# Editing a nanobody against an ESAT-6-like protein

The target was an ESAT-6-like protein from Nocardioides, possibly a single domain of it, and the binder was a nanobody (VHH). Structures and outcomes alike were computed, with every effect on binding inferred from models of the complex and none measured.

Target sequence: MTIALDHTAFDTGVSDVRTASLDLDERRRRLDRDVTGLLDGAWTGAAATAFGKAWTEWCEGADEAIAALAGMAELLEAAHDGLVRQDDASVDRTTRLAARLGGLG

Starting nanobody: EVQLQASGGGLVQAGGSLRLSCAASRSLSRFLTMGWYRQAPGKQRELVASINFIGKTNYPDSVKGRFAISRDNAENTVYLQMNSLKPEDTAVYYCNTKDFFKREFWGQGTQVTVSS

Predicted structure:
Amino acid sequence: MTIALDHTAFDTGVSDVRTASLDLDERRRRLDRDVTGLLDGAWTGAAATAFGKAWTEWCEGADEAIAALAGMAELLEAAHDGLVRQDDASVDRTTRLAARLGGLG
Amino acid sequence: EVQLQASGGGLVQAGGSLRLSCAASRSLSRFLTMGWYRQAPGKQRELVASINFIGKTNYPDSVKGRFAISRDNAENTVYLQMNSLKPEDTAVYYCNTKDFFKREFWGQGTQVTVSS
């Protein structure tokens, strides 16, 4: 007996998260090009230097958040694969996978 | 911007061991896969070990049982333990990471030379 999961809805959910993370990554990079262009212009001095440093720190934080979102899509995919194979795999493998996922947490 | 710094190469006699290190400038959680490749003169670059973001490893048959990839998330470092080295393992070794958006990052190579 197979698991009665709506694979289409699950796949759509994972795809939506991947698409959102990709869109955010692209927007973040476009914004960085725009800001870097301003910093490469005539704006100089202590204020420009301080802003550039803060901008770099903000980009790093944003990139970490975006990567976490992309990583959630991959975790959902891995969990989906585990559920699909539950009928075909031993109870022992399912127990080990669940323990590992709890430990990543 | 991701920077990778590989180190730990050198000269070793056949049967010996080396451990390579690859320090990343960002958290390893940023990457879908991390790995080691090698290239001998006149040959194509080939994968020797990979580890994905959930810790699953992969090795080609030529090194399986002799090489072990691992990571230390606290140190942002990926390791390659190479045991039972043979002259055919002589190559430049490169670390590589791939993020979740298909961007790849490469370290500078580190030379491993195994003498008979």

Residues are numbered sequentially along each chain, not by an antibody scheme.

The starting design lay against a helical, largely acidic surface. In the binder's CDR1, Arg26 formed a salt bridge with the target's Glu60, and Arg30 rested against its Glu64. Phe53 in CDR2 met the target's Glu74 and Leu75. In CDR3, Phe100 covered the target's Ala70, Gly71 and Glu74, while Phe101 lay among its Ser21, Leu22, Asp25, Ile66 and Ala70. The binder's Arg103 paired with the target's Asp25, close to the like-charged target residue Arg29.

Each trial edited the current lead, initially this design, and was compared with it. Edited residues always belong to the binder.

Trial 1. Valine went in place of Leu32, which grazed the target's Glu74, and leucine in place of Phe53, which lay against Glu74 and Leu75. The pair was predicted to destabilize the complex greatly, and the starting design stayed. No reliable binding arrangement emerged. Both edits shrank side chains near the same patch and may have left it poorly covered, but their effects could not be separated.

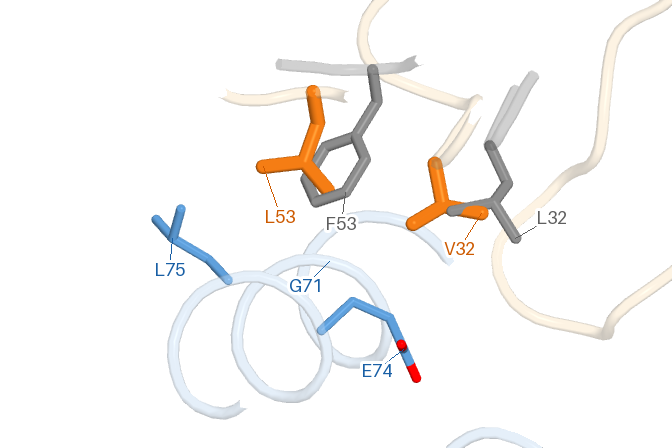
Leucine in place of Phe53 and valine in place of Leu32 near Gly71, Glu74 and Leu75, with old side chains gray, new ones orange and target residues blue. Only one of the repeated predictions is pictured each time, with dashes for its possible hydrogen bonds; the text goes by what most predictions agree on, which may be fewer bonds.

Trial 2. Tyrosine was tried in place of Phe101, whose ring contacted the target's Ser21, Leu22, Asp25, Ile66 and Ala70. The variant was a far poorer predicted binder and was dropped. It could not be placed on the target with confidence. Tyrosine adds only a hydroxyl, which suggested a snug, partly hydrophobic site with little room for a polar extension.

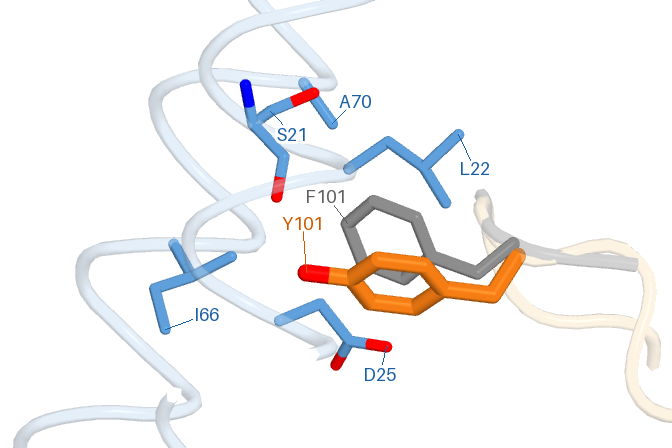
Tyrosine in place of Phe101, laid onto the earlier design's pose, with the target's Ser21, Leu22, Asp25, Ile66 and Ala70.

Trial 3. Lysine was put in place of Leu32, which only brushed the target's Glu74. Predicted affinity increased, and this variant became the current lead. Lys32 formed a salt bridge with Glu74, and the binder's Ser27 gained contact with the target's Glu64. The likely reason was that a long side chain with a charged tip could engage a carboxylate to which leucine offered no polar partner.

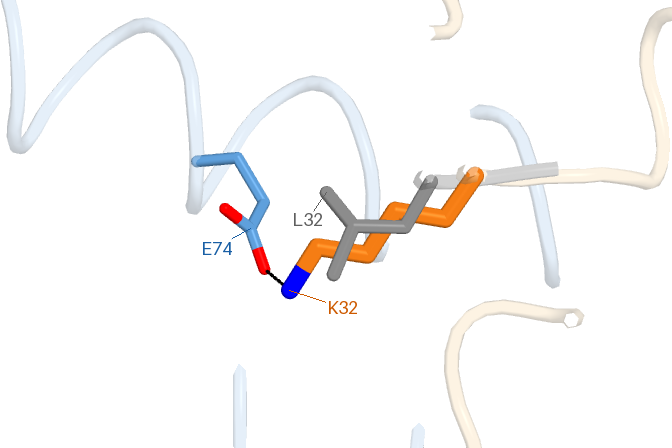
Lysine in place of Leu32, with the target's Glu74.

Trial 4. Serine took the place of Phe100, which in the current lead spread over the target's Ala67, Ala70, Gly71 and Glu74. The predicted effect was strongly negative, and the edit was discarded. The models gave no dependable pose. Alanine and glycine leave a shallow stretch of helix that a flat ring can cover, and a small polar side chain probably left it bare.

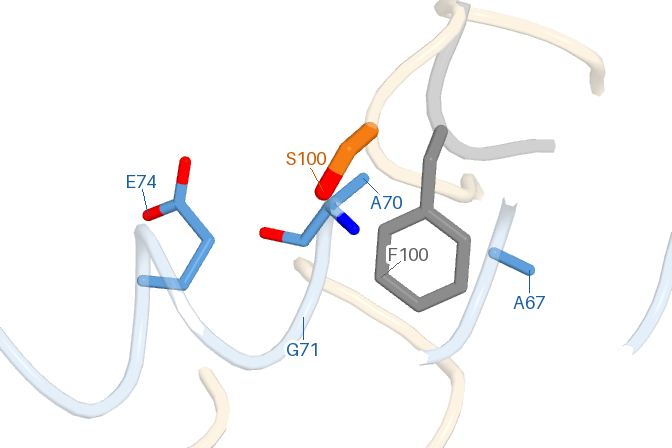
Serine in place of Phe100, with the target's Ala67, Ala70, Gly71 and Glu74.

Trial 5. Glutamate was substituted for Lys98, a CDR3 residue with no lasting target contact. Predicted affinity was essentially unchanged, so the current lead stood. Glu98 made no lasting contact either. Even against an acidic target, a charge reversal seemed to matter little away from the contact surface.

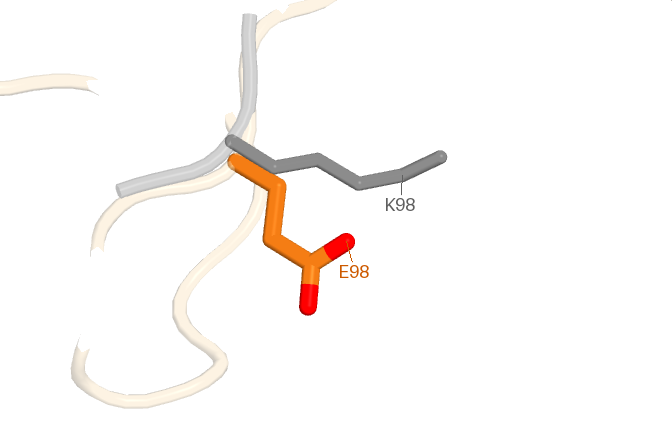
Glutamate in place of Lys98, with no target residue near enough to be drawn.

Trial 6. Threonine went in place of Arg26, the salt-bridge partner of the target's Glu60, and histidine in place of Phe101, which lay by its Leu22, Ile66 and their neighbors. Together they were expected to hurt badly, and neither was kept. The complex had no trustworthy model. Losing the charge pair or putting a smaller, polar ring in a partly hydrophobic site could each have been responsible.

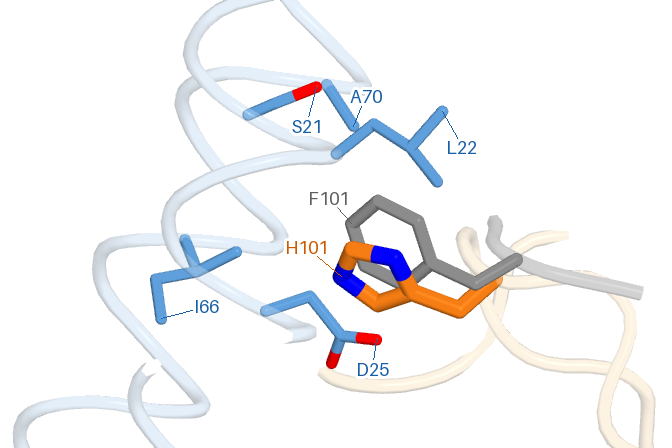
Histidine in place of Phe101, laid onto the earlier design's pose, with the target's Ser21, Leu22, Asp25, Ile66 and Ala70.

Trial 7. Proline was tried in place of Phe100, the ring covering the target's Ala67, Ala70, Gly71 and Glu74. This edit was predicted to destabilize the complex severely and was set aside. The binder's position became uncertain. Like serine, proline lacks a broad aromatic face, and its constrained backbone may also have distorted CDR3.

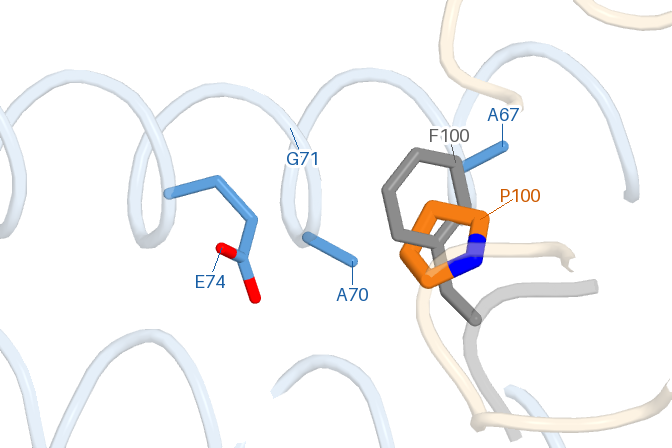
Proline in place of Phe100, with the target's Ala67, Ala70, Gly71 and Glu74.

Trial 8. Isoleucine went in place of Arg30, which now touched the target's Asp63 and Glu64 and formed a salt bridge with Asp63. Leucine went in place of Ile54, which skimmed the target's Leu75. The result was a better predicted binder, and both edits joined Lys32 in the current lead. Ile30 gave up the salt bridge but kept both contacts and reached the target's Ala67. Leu54 settled against Leu75, which the binder's Phe53 no longer touched, and Arg26 gained a hydrogen bond to the backbone of the target's Glu60. Closer nonpolar packing may have outweighed the lost charge pair, though neither edit could be credited alone.

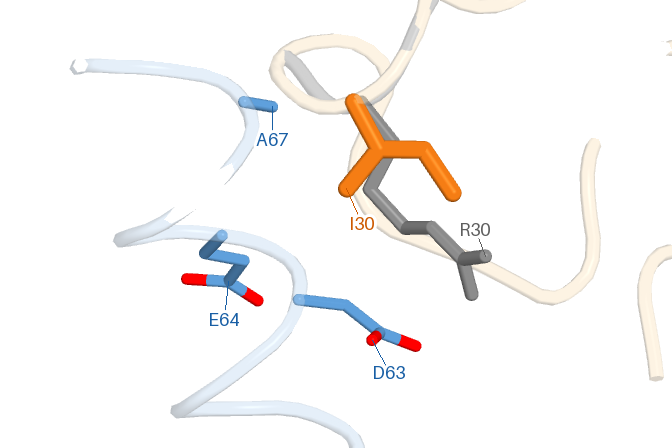
Isoleucine in place of Arg30, with the target's Asp63, Glu64 and Ala67.

Trial 9. Arginine returned in place of Ile30, which contacted the target's Asp63, Glu64 and Ala67, and asparagine took the place of Lys32, the partner of its Glu74. Predicted affinity decreased sharply, leaving the current lead in place. Arg30 recovered the salt bridge with Asp63 but missed Ala67, Asn32 held no consistent contact, and the binder's Ser27 lost Glu64. The restored charge pair apparently could not offset these losses.

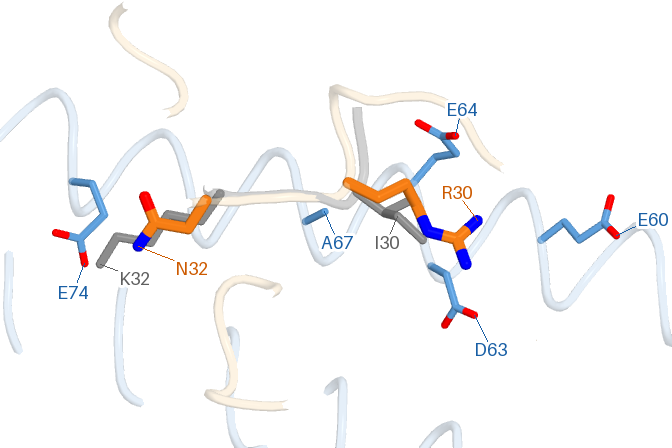
Arginine in place of Ile30 and asparagine in place of Lys32, with the target's Glu60, Asp63, Glu64, Ala67 and Glu74.

Trial 10. Tyrosine was put in place of Phe100, which lay across the target's Ala67, Ala70, Gly71 and Glu74. The predicted effect was about neutral, and phenylalanine was retained. Tyr100 covered the same residues. The ring probably did the work here, and this site, unlike that of Phe101, seemed to have room for a hydroxyl.

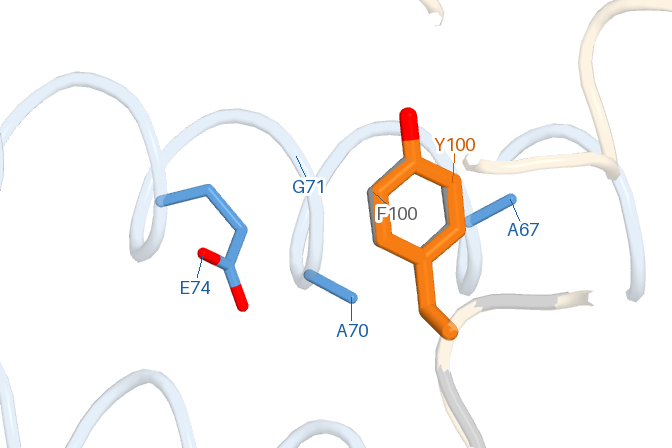
Tyrosine in place of Phe100, with the target's Ala67, Ala70, Gly71 and Glu74.

Trial 11. Methionine went in place of Ile30, which rested on the target's Asp63, Glu64 and Ala67, and serine in place of Phe101, which occupied the site around its Leu22 and Ile66. The combination was a much poorer predicted binder and was not adopted. No convincing pose was found. Removing the ring was a plausible cause, given the sensitivity of position 101, but methionine's share remained unknown.

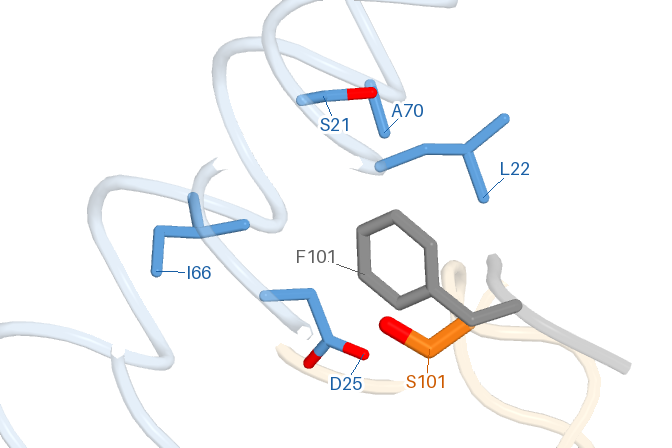
Serine in place of Phe101, laid onto the earlier design's pose, with the target's Ser21, Leu22, Asp25, Ile66 and Ala70.

Trial 12. Proline was tried in place of Ser27, which touched the target's Glu64, along with arginine in place of Leu54, which touched its Leu75. The predicted effect was strongly negative, and both edits were dropped. The binder adopted a different pose, with Pro27 against the target's Glu74 and Arg54 in a salt bridge with its Asp63. A stiffened CDR1, or a charge where a hydrophobic contact had been, may have disfavored the earlier arrangement.

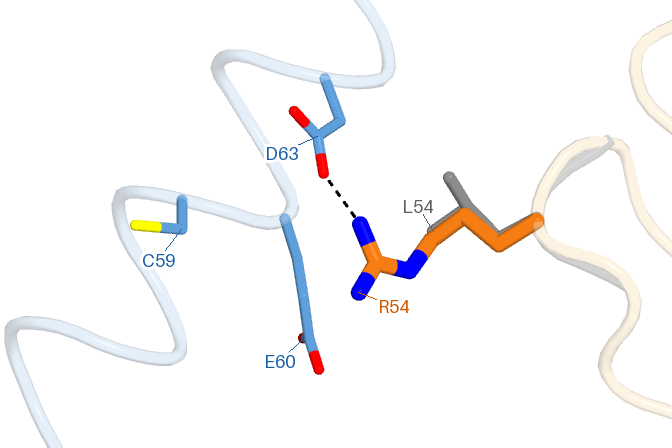
Arginine in place of Leu54, with the old binder laid onto the new pose and the target's Cys59, Glu60 and Asp63 drawn.

Trial 13. Tyrosine took the place of Arg26, which by now formed salt bridges with the target's Glu60 and Asp63 and a hydrogen bond to the Glu60 backbone. Leucine took the place of Ile30, which contacted the target's Asp63, Glu64 and Ala67. Predicted affinity decreased, so the current lead remained. Tyr26 merely brushed Asp63, and Leu30 kept Asp63 and Glu64 but lost Ala67. Both the missing positive charge and the altered branching could have contributed.

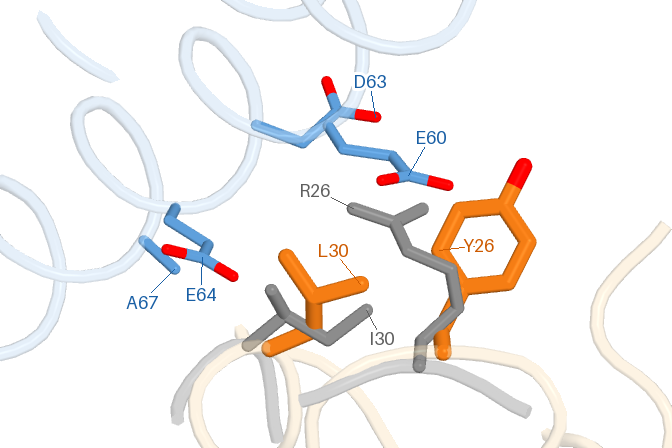
Leucine in place of Ile30 and tyrosine in place of Arg26, with the target's Glu60, Asp63, Glu64 and Ala67.

Trial 14. Threonine went in place of Ile30, the residue against the target's Asp63, Glu64 and Ala67, and glycine in place of Lys102, which had no stable target contact. These edits were expected to hurt and were not carried forward. Thr30 lost Ala67, while Gly102 stayed out of contact. The binder's Arg26 also lost its hold on the target's Glu60 and came near its like-charged Arg29. The smaller threonine may have let CDR1 shift, although glycine could also have loosened CDR3.

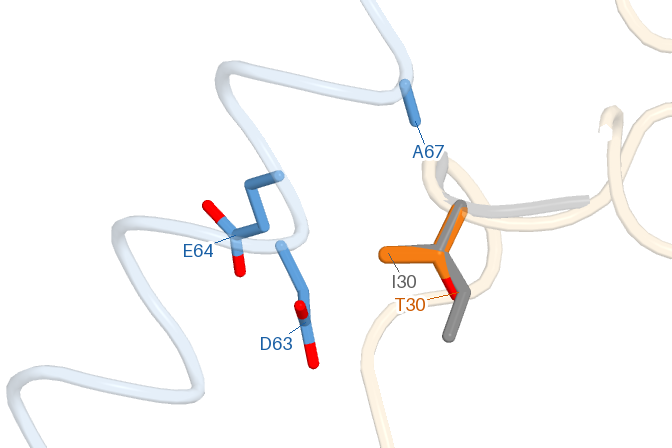
Threonine in place of Ile30, with the target's Asp63, Glu64 and Ala67.

Trial 15. Asparagine alone was put in place of Lys32, which formed a salt bridge with the target's Glu74. Predicted affinity stayed about level, and lysine was kept. Asn32 made a hydrogen bond to Glu74, suggesting that a neutral polar partner could serve as well as a charged one. This pointed to Arg30, alone or combined with Asn32, as the source of the decline in trial 9.

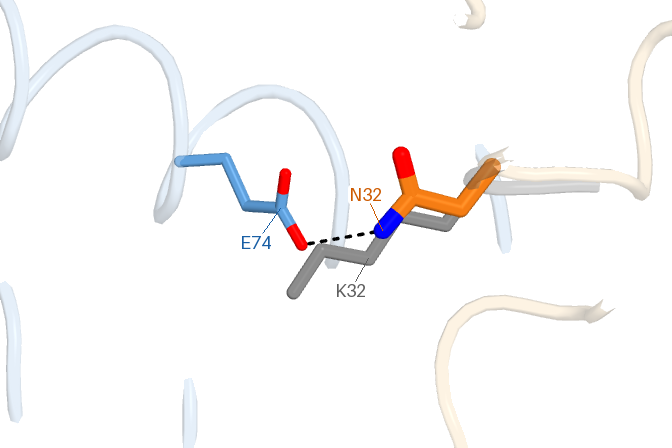
Asparagine in place of Lys32, with the target's Glu74.

Trial 16. Proline went in place of Ile30, which met the target's Asp63, Glu64 and Ala67, and tryptophan in place of Phe100, which covered its Ala67, Ala70, Gly71 and Glu74. The pair was predicted to destabilize the complex substantially, and the current lead stayed. Trp100 kept the old ring's contacts, but Pro30 held only Glu64. In the binder, Arg26 lost its salt bridge and hydrogen bond to Glu60, Ser27 lost Glu64, and Phe53 regained the target's Leu75. The losses clustered in CDR1, hinting at proline without clearing the bulkier tryptophan.

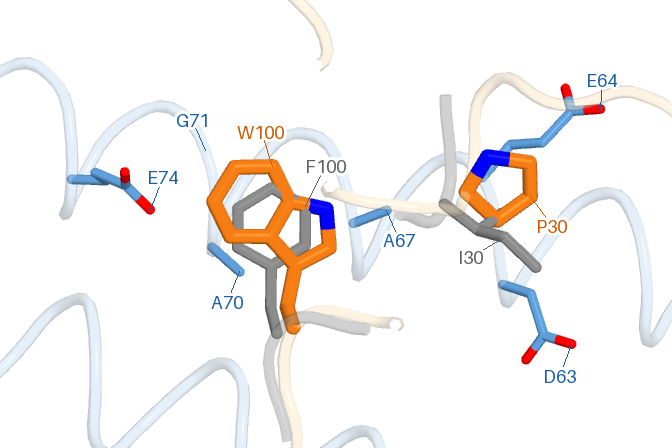
Tryptophan in place of Phe100 and proline in place of Ile30, with the target's Asp63, Glu64, Ala67, Ala70, Gly71 and Glu74.

Trial 17. Isoleucine was tried in place of Phe101, which sat among the target's Ser21, Leu22, Asp25, Ile66 and Ala70. The edit was expected to hurt greatly and was rejected. The models could not place the binder reliably. Hydrophobicity alone seemed insufficient, and the site probably favored the length and flat shape of the phenyl ring.

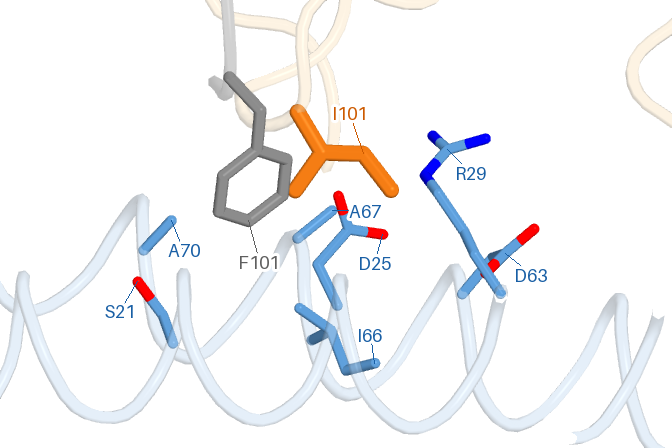
Isoleucine in place of Phe101, with the target's Ser21, Asp25, Arg29, Asp63, Ile66, Ala67 and Ala70.

The best design overall came from trial 8, with isoleucine in place of Arg30, lysine in place of Leu32 and leucine in place of Ile54. It was a far better predicted binder than the start, and its interface was modelled with confidence.

Final nanobody: EVQLQASGGGLVQAGGSLRLSCAASRSLSIFKTMGWYRQAPGKQRELVASINFLGKTNYPDSVKGRFAISRDNAENTVYLQMNSLKPEDTAVYYCNTKDFFKREFWGQGTQVTVSS

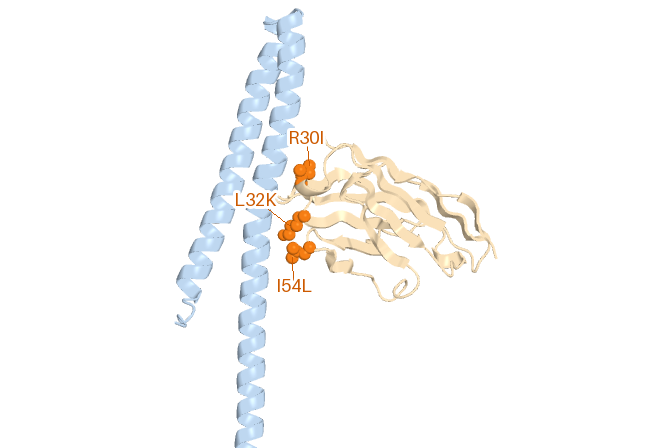
The whole final complex, with the target pale blue, the binder pale orange and the side chains that differ from the start as orange spheres.

For this target, the predictions favored an aromatic center in CDR3. Binder position 101 called for phenylalanine by the target's Leu22 and Ile66, accepting neither tyrosine nor isoleucine. Position 100 took phenylalanine or tyrosine over the target's Ala67, Ala70 and Gly71.

Around that center, they favored lysine or asparagine at binder position 32, bonding to the target's Glu74. With less certainty, because these edits came in pairs, they favored arginine at 26 for the target's Glu60 and Asp63, isoleucine at 30 reaching its Ala67, and leucine at 54 against its Leu75. The binder's Ser27, Phe53 and Arg103 completed the interface, though none was tested alone.

The predictions argued against removing either CDR3 ring and, more tentatively, against proline in CDR1. They also argued against adding positive charge simply because the surface is acidic, since variants that gained a salt bridge while losing established packing were poorer predicted binders.